Designing a minibinder for Double C2-like domain-containing protein beta

Target sequence: MVNKTEDKSLEERGRIMISLKYNTQKSCLVVGIIRCAHLAAMDANGFSDPYVKTYLKPDENKKSKHKTAVKKKTLNPEFNEEFCYDIKYADLTKKTLEVTVWDYDIGKSNDFIGGVSLGINANGERLKHWFDCLKNKDKKIERWHTLTNELPGSLND

Starting binder sequence: MDEEIRRALEEFLRKIRESPEKVDEFREEFARLFEKFAGEPAADRLIGEAEDAVEEADELRRRRQ

Every structure and binding outcome described here comes from computation, not from experiment.

Step 1. The binder receives F30M+E35L+E55M. F30 rests against target F131, E35 forms a salt bridge with target K94, and E55 pairs with target K135 while touching L127, K128 and F131. These edits are expected to lower affinity sharply, so the starting binder remains the working design. M30 and M55 still reach target F131, but both salt bridges vanish and the binder shifts, with L35 taking over target Y89, A90 and T93 from binder F34. The two charge pairs may have helped keep the helices in register.

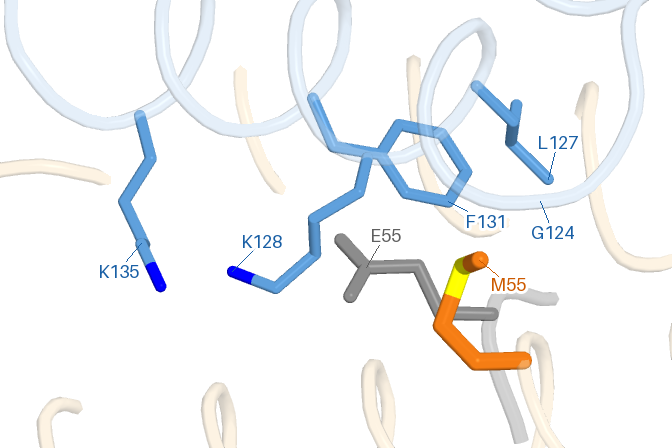
E55M beside target G124, L127, K128, F131 and K135, with the old side chain gray, the new one orange and target residues blue. These views use one predicted model apiece and draw its polar contacts as dashes; the discussion ignores those that don't recur across predictions.

Step 2. A31V enlarges a helix 2 alanine that touches target T93. The variant's predicted binding falls far short of the working design's, and it is dropped. No reliable placement on the target emerges, so there are no contacts to explain why such a small addition costs so much here.

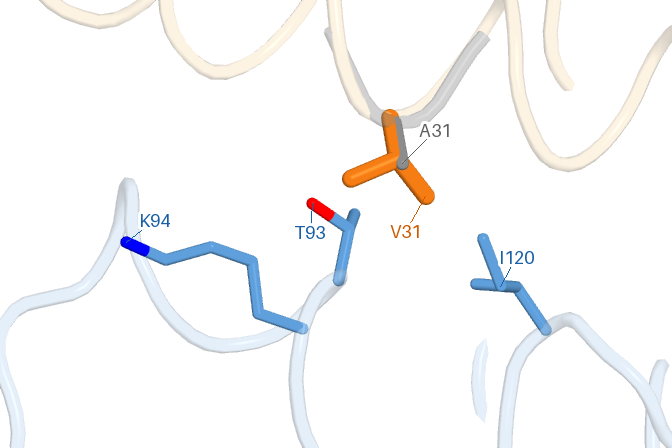
A31V laid onto the earlier pose, near target T93, K94 and I120.

Step 3. D58H replaces a helix 3 aspartate that touches target N123 and L127 and hydrogen-bonds to the backbone of G124. The predicted advantage goes to the working design, by a wide margin. The variant's position on the target is uncertain. Perhaps a rigid ring cannot make a suitable backbone hydrogen bond at this target loop.

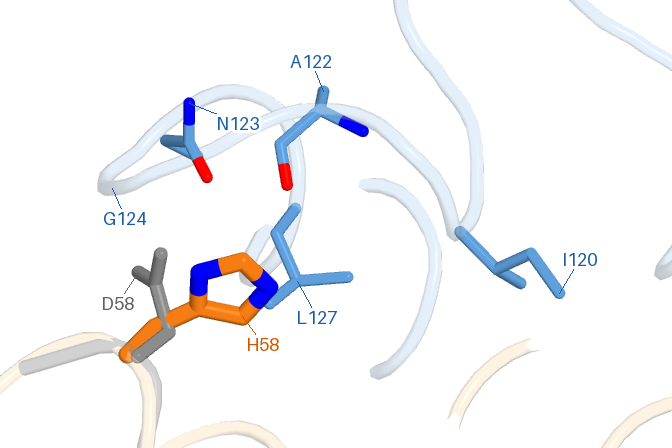
D58H laid onto the earlier pose, near target I120, A122, N123, G124 and L127.

Step 4. G39D alters a binder loop glycine with no consistent target contact. Predicted binding is better than that of the working design, and the edit is carried forward. D39 only grazes target Y89 and A90, which hardly explains the gain. Glycine is unusually flexible, so replacing it may steady the loop.

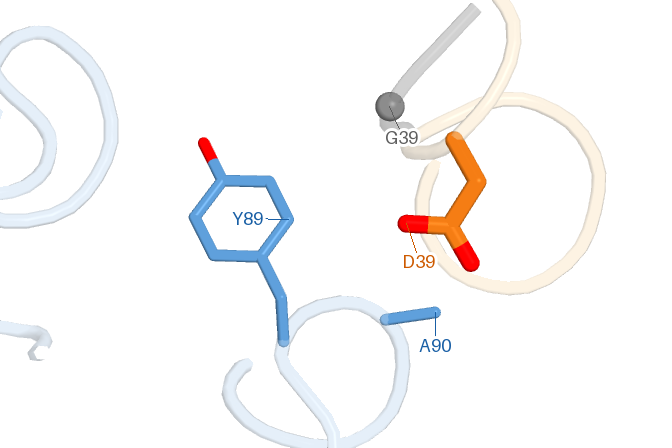
G39D beside target Y89 and A90.

Step 5. Next comes R27A+E51M+D58K. R27 hydrogen-bonds to target N123 and the backbone of I120 and A122, E51 lies against target F131 and K135, and D58 bonds to the target's G124 backbone. The set is expected to raise affinity, and all three edits join the working design. A27 makes little contact, while K58 takes over the bonds to the target's I120 and A122 backbone. M51 extends the packing to target L134. Lysine's amine suits backbone carbonyls and methionine suits a nonpolar patch, but this step cannot divide the credit.

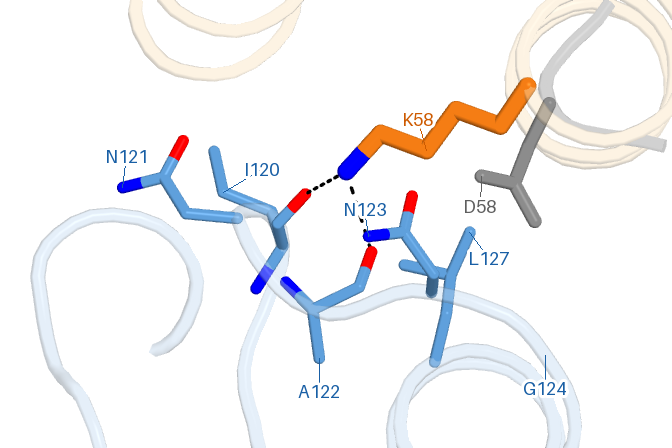
D58K beside target I120, N121, A122, N123, G124 and L127.

Step 6. A31K+E35Q changes two helix 2 positions. A31 touches target T93 and now also shows a backbone hydrogen bond to it, while E35 pairs with target K94 but lies near the like-charged D91. Modelled binding roughly matches the working design's, which stays in place. K31 reaches target T93 and I120, and Q35 hydrogen-bonds to target D91 and K94. Giving up both an attraction and a repulsion may be an even trade.

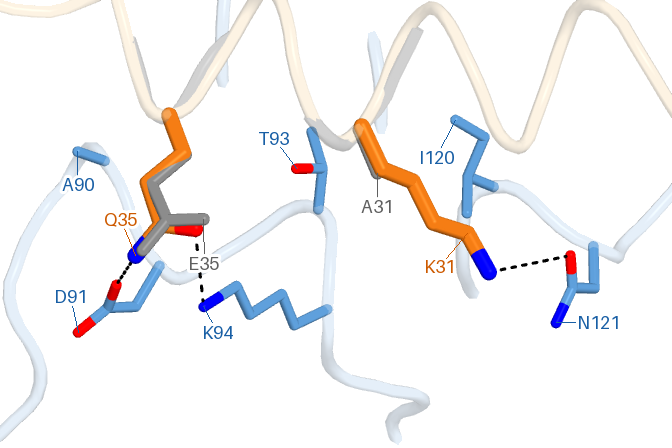
E35Q and A31K beside target A90, D91, T93, K94, I120 and N121.

Step 7. M51E restores the original glutamate where methionine covers target F131, L134 and K135. The working design wins the predicted comparison by far, and the variant has no dependable docking position. This single edit shows that M51 matters in the current background, probably because a nonpolar chain suits target F131 and L134 better than a charge does.

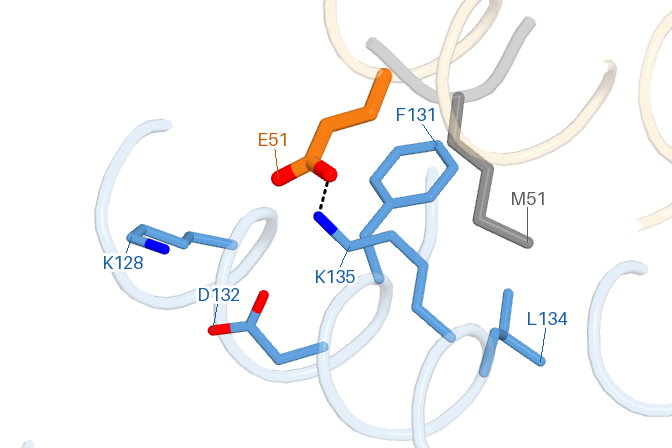
M51E near target K128, F131, D132, L134 and K135.

Step 8. In M51A+K58E, the outgoing methionine covers target F131, L134 and K135, and the lysine bonds to the target's I120 and A122 backbone. Predicted binding is much worse than that of the working design, and neither edit is kept. A51 no longer reaches target L134, and E58 bonds to the target's G124 backbone instead. A new salt bridge between binder D44 and target K137 apparently cannot make up for these changes.

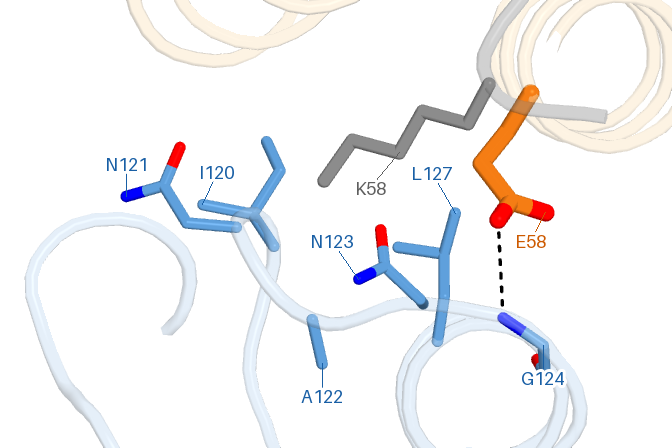
K58E beside target I120, N121, A122, N123, G124 and L127.

Step 9. F30V+A31D+D52V alters residues that meet target F131, T93 and K135 respectively, the last through a salt bridge. The combination is expected to reduce affinity greatly and is set aside. The model cannot place this binder with any certainty. A lost aromatic ring, a charge near target I120 or a missing salt bridge could each contribute.

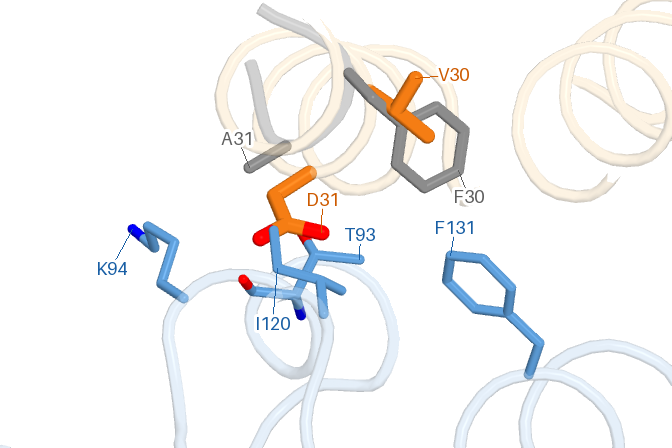
A31D and F30V laid onto the earlier pose, near target T93, K94, I120 and F131.

Step 10. E35R+D52L replaces two acids that pair with target K94 and K135 respectively. The variant heavily underperforms the working design in predicted binding and is discarded. R35 puts a positive charge beside target K94, and L52 has no lasting contact. The likely cost is two attractions removed and a repulsion added.

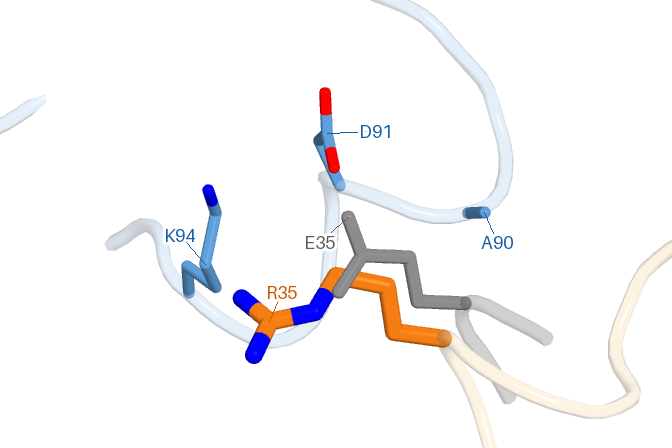
E35R beside target A90, D91 and K94.

Step 11. D52E+K58L+R61K falls entirely on helix 3. D52 pairs with target K135, K58 bonds to the target loop's backbone, and R61 brushes target N123. The computed advantage lies strongly with the working design. E52 only skims target K135, L58 touches target N123 and L127 without hydrogen bonds, and K61 makes no regular contact. Lost polar bonds are a plausible cause. Note that keeping a charge does not guarantee keeping its salt bridge.

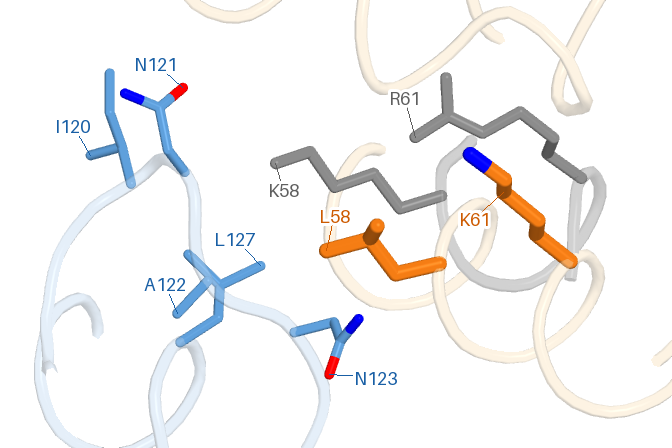
K58L and R61K near target I120, N121, A122, N123 and L127.

Step 12. E35R+M51N+E55Q replaces the glutamates paired with target K94 and K135, along with the methionine on target F131 and L134. Predicted binding is far below that of the working design, which is retained. No trustworthy complex is found. The edits remove two favorable charges and a nonpolar contact at once, so no single one can be blamed.

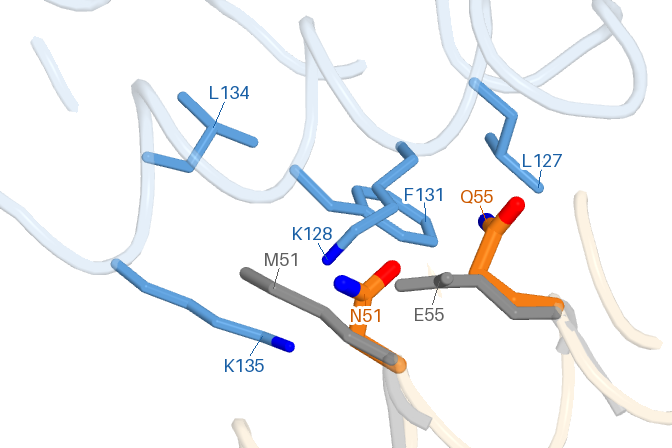
E55Q and M51N laid onto the earlier pose, near target L127, K128, F131, L134 and K135.

Step 13. A31W+G48S enlarges the alanine at target T93 and a helix 3 glycine that lightly touches target K135. The pair is expected to lower affinity substantially and is not kept. W31 hydrogen-bonds to the target's T93 backbone and reaches I120, S48 adds little, and binder E35 stops packing against target K94. The bulky ring may disturb its neighbors, although the contacts do not explain so large a loss.

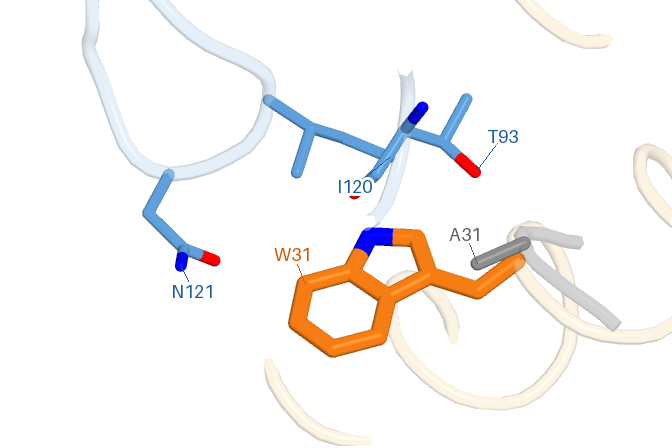
A31W beside target T93, I120 and N121.

Step 14. F34E replaces a helix 2 ring nestled among target Y89, A90, T93 and L134. The variant's predicted binding trails the working design's badly, so F34 stays. The binder no longer settles into a credible position. Burying a carboxylate in these mostly nonpolar surroundings would be costly, which suggests that F34 is an anchor.

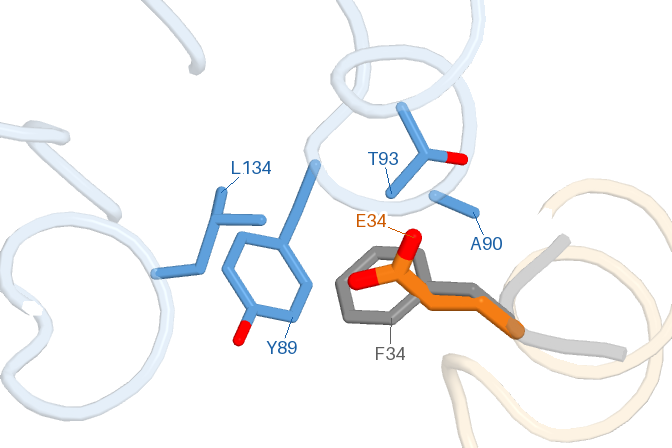
F34E laid onto the earlier pose, near target Y89, A90, T93 and L134.

Step 15. A31V+V54I enlarges the alanine at target T93 and the helix 3 valine against target F131. The predicted advantage goes to the variant, which becomes the working design. V31 touches target T93, K94 and I120, and I54 stays on target F131. Binder A27 now rests against target I120, while F34 loses target L134. Fuller nonpolar packing may explain the gain. A31V alone fared very poorly in step 2, so its effect seems to depend on V54I or the edits adopted since.

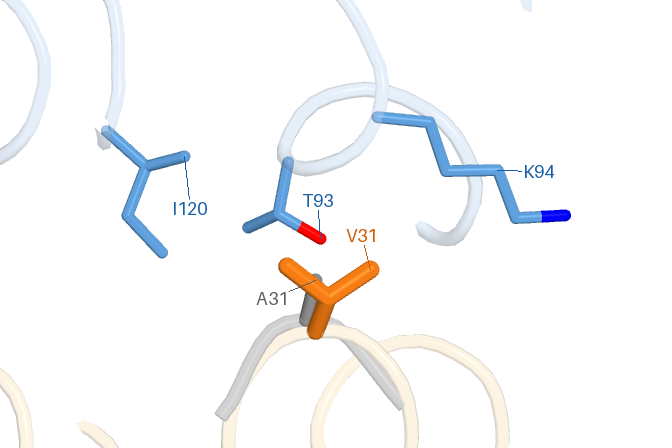
A31V beside target T93, K94 and I120.

Step 16. F34L+E35Q+E55P changes the ring on target Y89, A90 and T93 and the glutamates paired with target K94 and K135. Predicted binding is much weaker than that of the working design, and the set is dropped. The binder shifts: L34 moves to target L134 and K135, Q35 to target Y89, and P55 keeps only target L127 and K128. As in step 1, the shift accompanies the loss of both salt bridges. Proline may also distort helix 3.

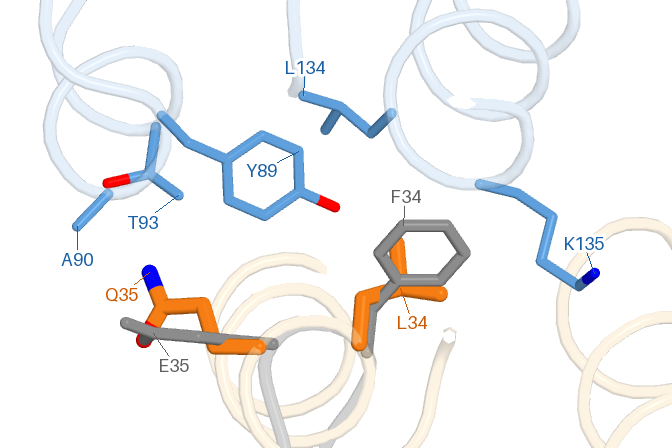
F34L and E35Q near target Y89, A90, T93, L134 and K135, with the old binder laid onto the new pose.

Step 17. In P41A+D52A+K58E, P41 has no regular target contact, D52 pairs with target K135, and K58 bonds to the target's I120 and A122 backbone. These edits are expected to lower affinity steeply and are not adopted. Neither alanine holds a target contact, and E58 merely grazes target G124. Losing the salt bridge and the backbone bonds together is the likeliest explanation.

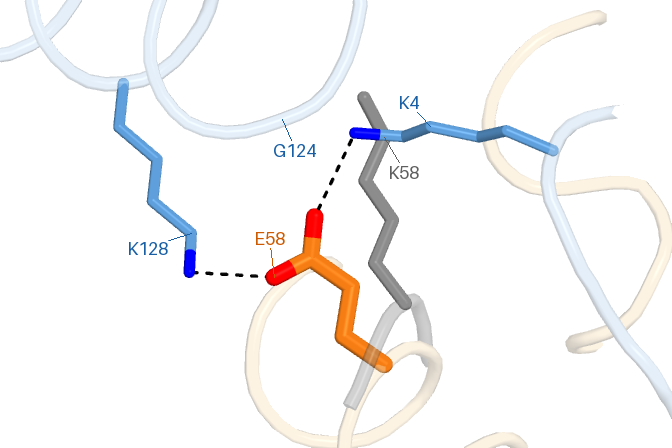
K58E near target K4, G124 and K128, with the old binder laid onto the new pose.

The best design overall comes from step 15 and carries R27A+A31V+G39D+E51M+V54I+D58K. Its interface is modelled with confidence, and it is predicted to bind far better than the starting binder.

Final binder sequence: MDEEIRRALEEFLRKIRESPEKVDEFAEEFVRLFEKFADEPAADRLIGEAMDAIEEAKELRRRRQ

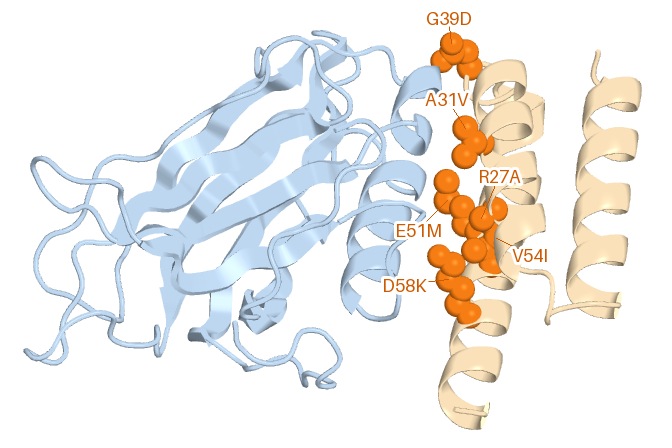
The final complex, with the target pale blue, the binder pale orange and side chains that differ from the start as orange spheres.

The predictions favor a nonpolar center with polar bonds around it. On the binder, they favor phenylalanine at 34 against target Y89, A90 and T93, and methionine at 51 across target F131 and L134. Single edits support both choices. Valine at 31 and isoleucine at 54 are favored as a pair, filling in near target I120 and F131. Lysine at 58, arriving with alanine at 27, supplies hydrogen bonds to the target's I120 and A122 backbone, and aspartate is preferred to glycine at binder position 39.

The predictions also favor acids facing the target's lysines: binder E35 toward K94, and binder D52 and E55 toward K135. This evidence comes from combined edits, and glutamine at 35 is tolerated alongside K31. The clearest things to avoid are glutamate at 34 or 51 and histidine at 58. Arginine at 35, tryptophan or aspartate at 31, proline at 55, and glutamate or leucine at 58 appear only in combinations that score poorly, so they are suspect without being individually ruled out.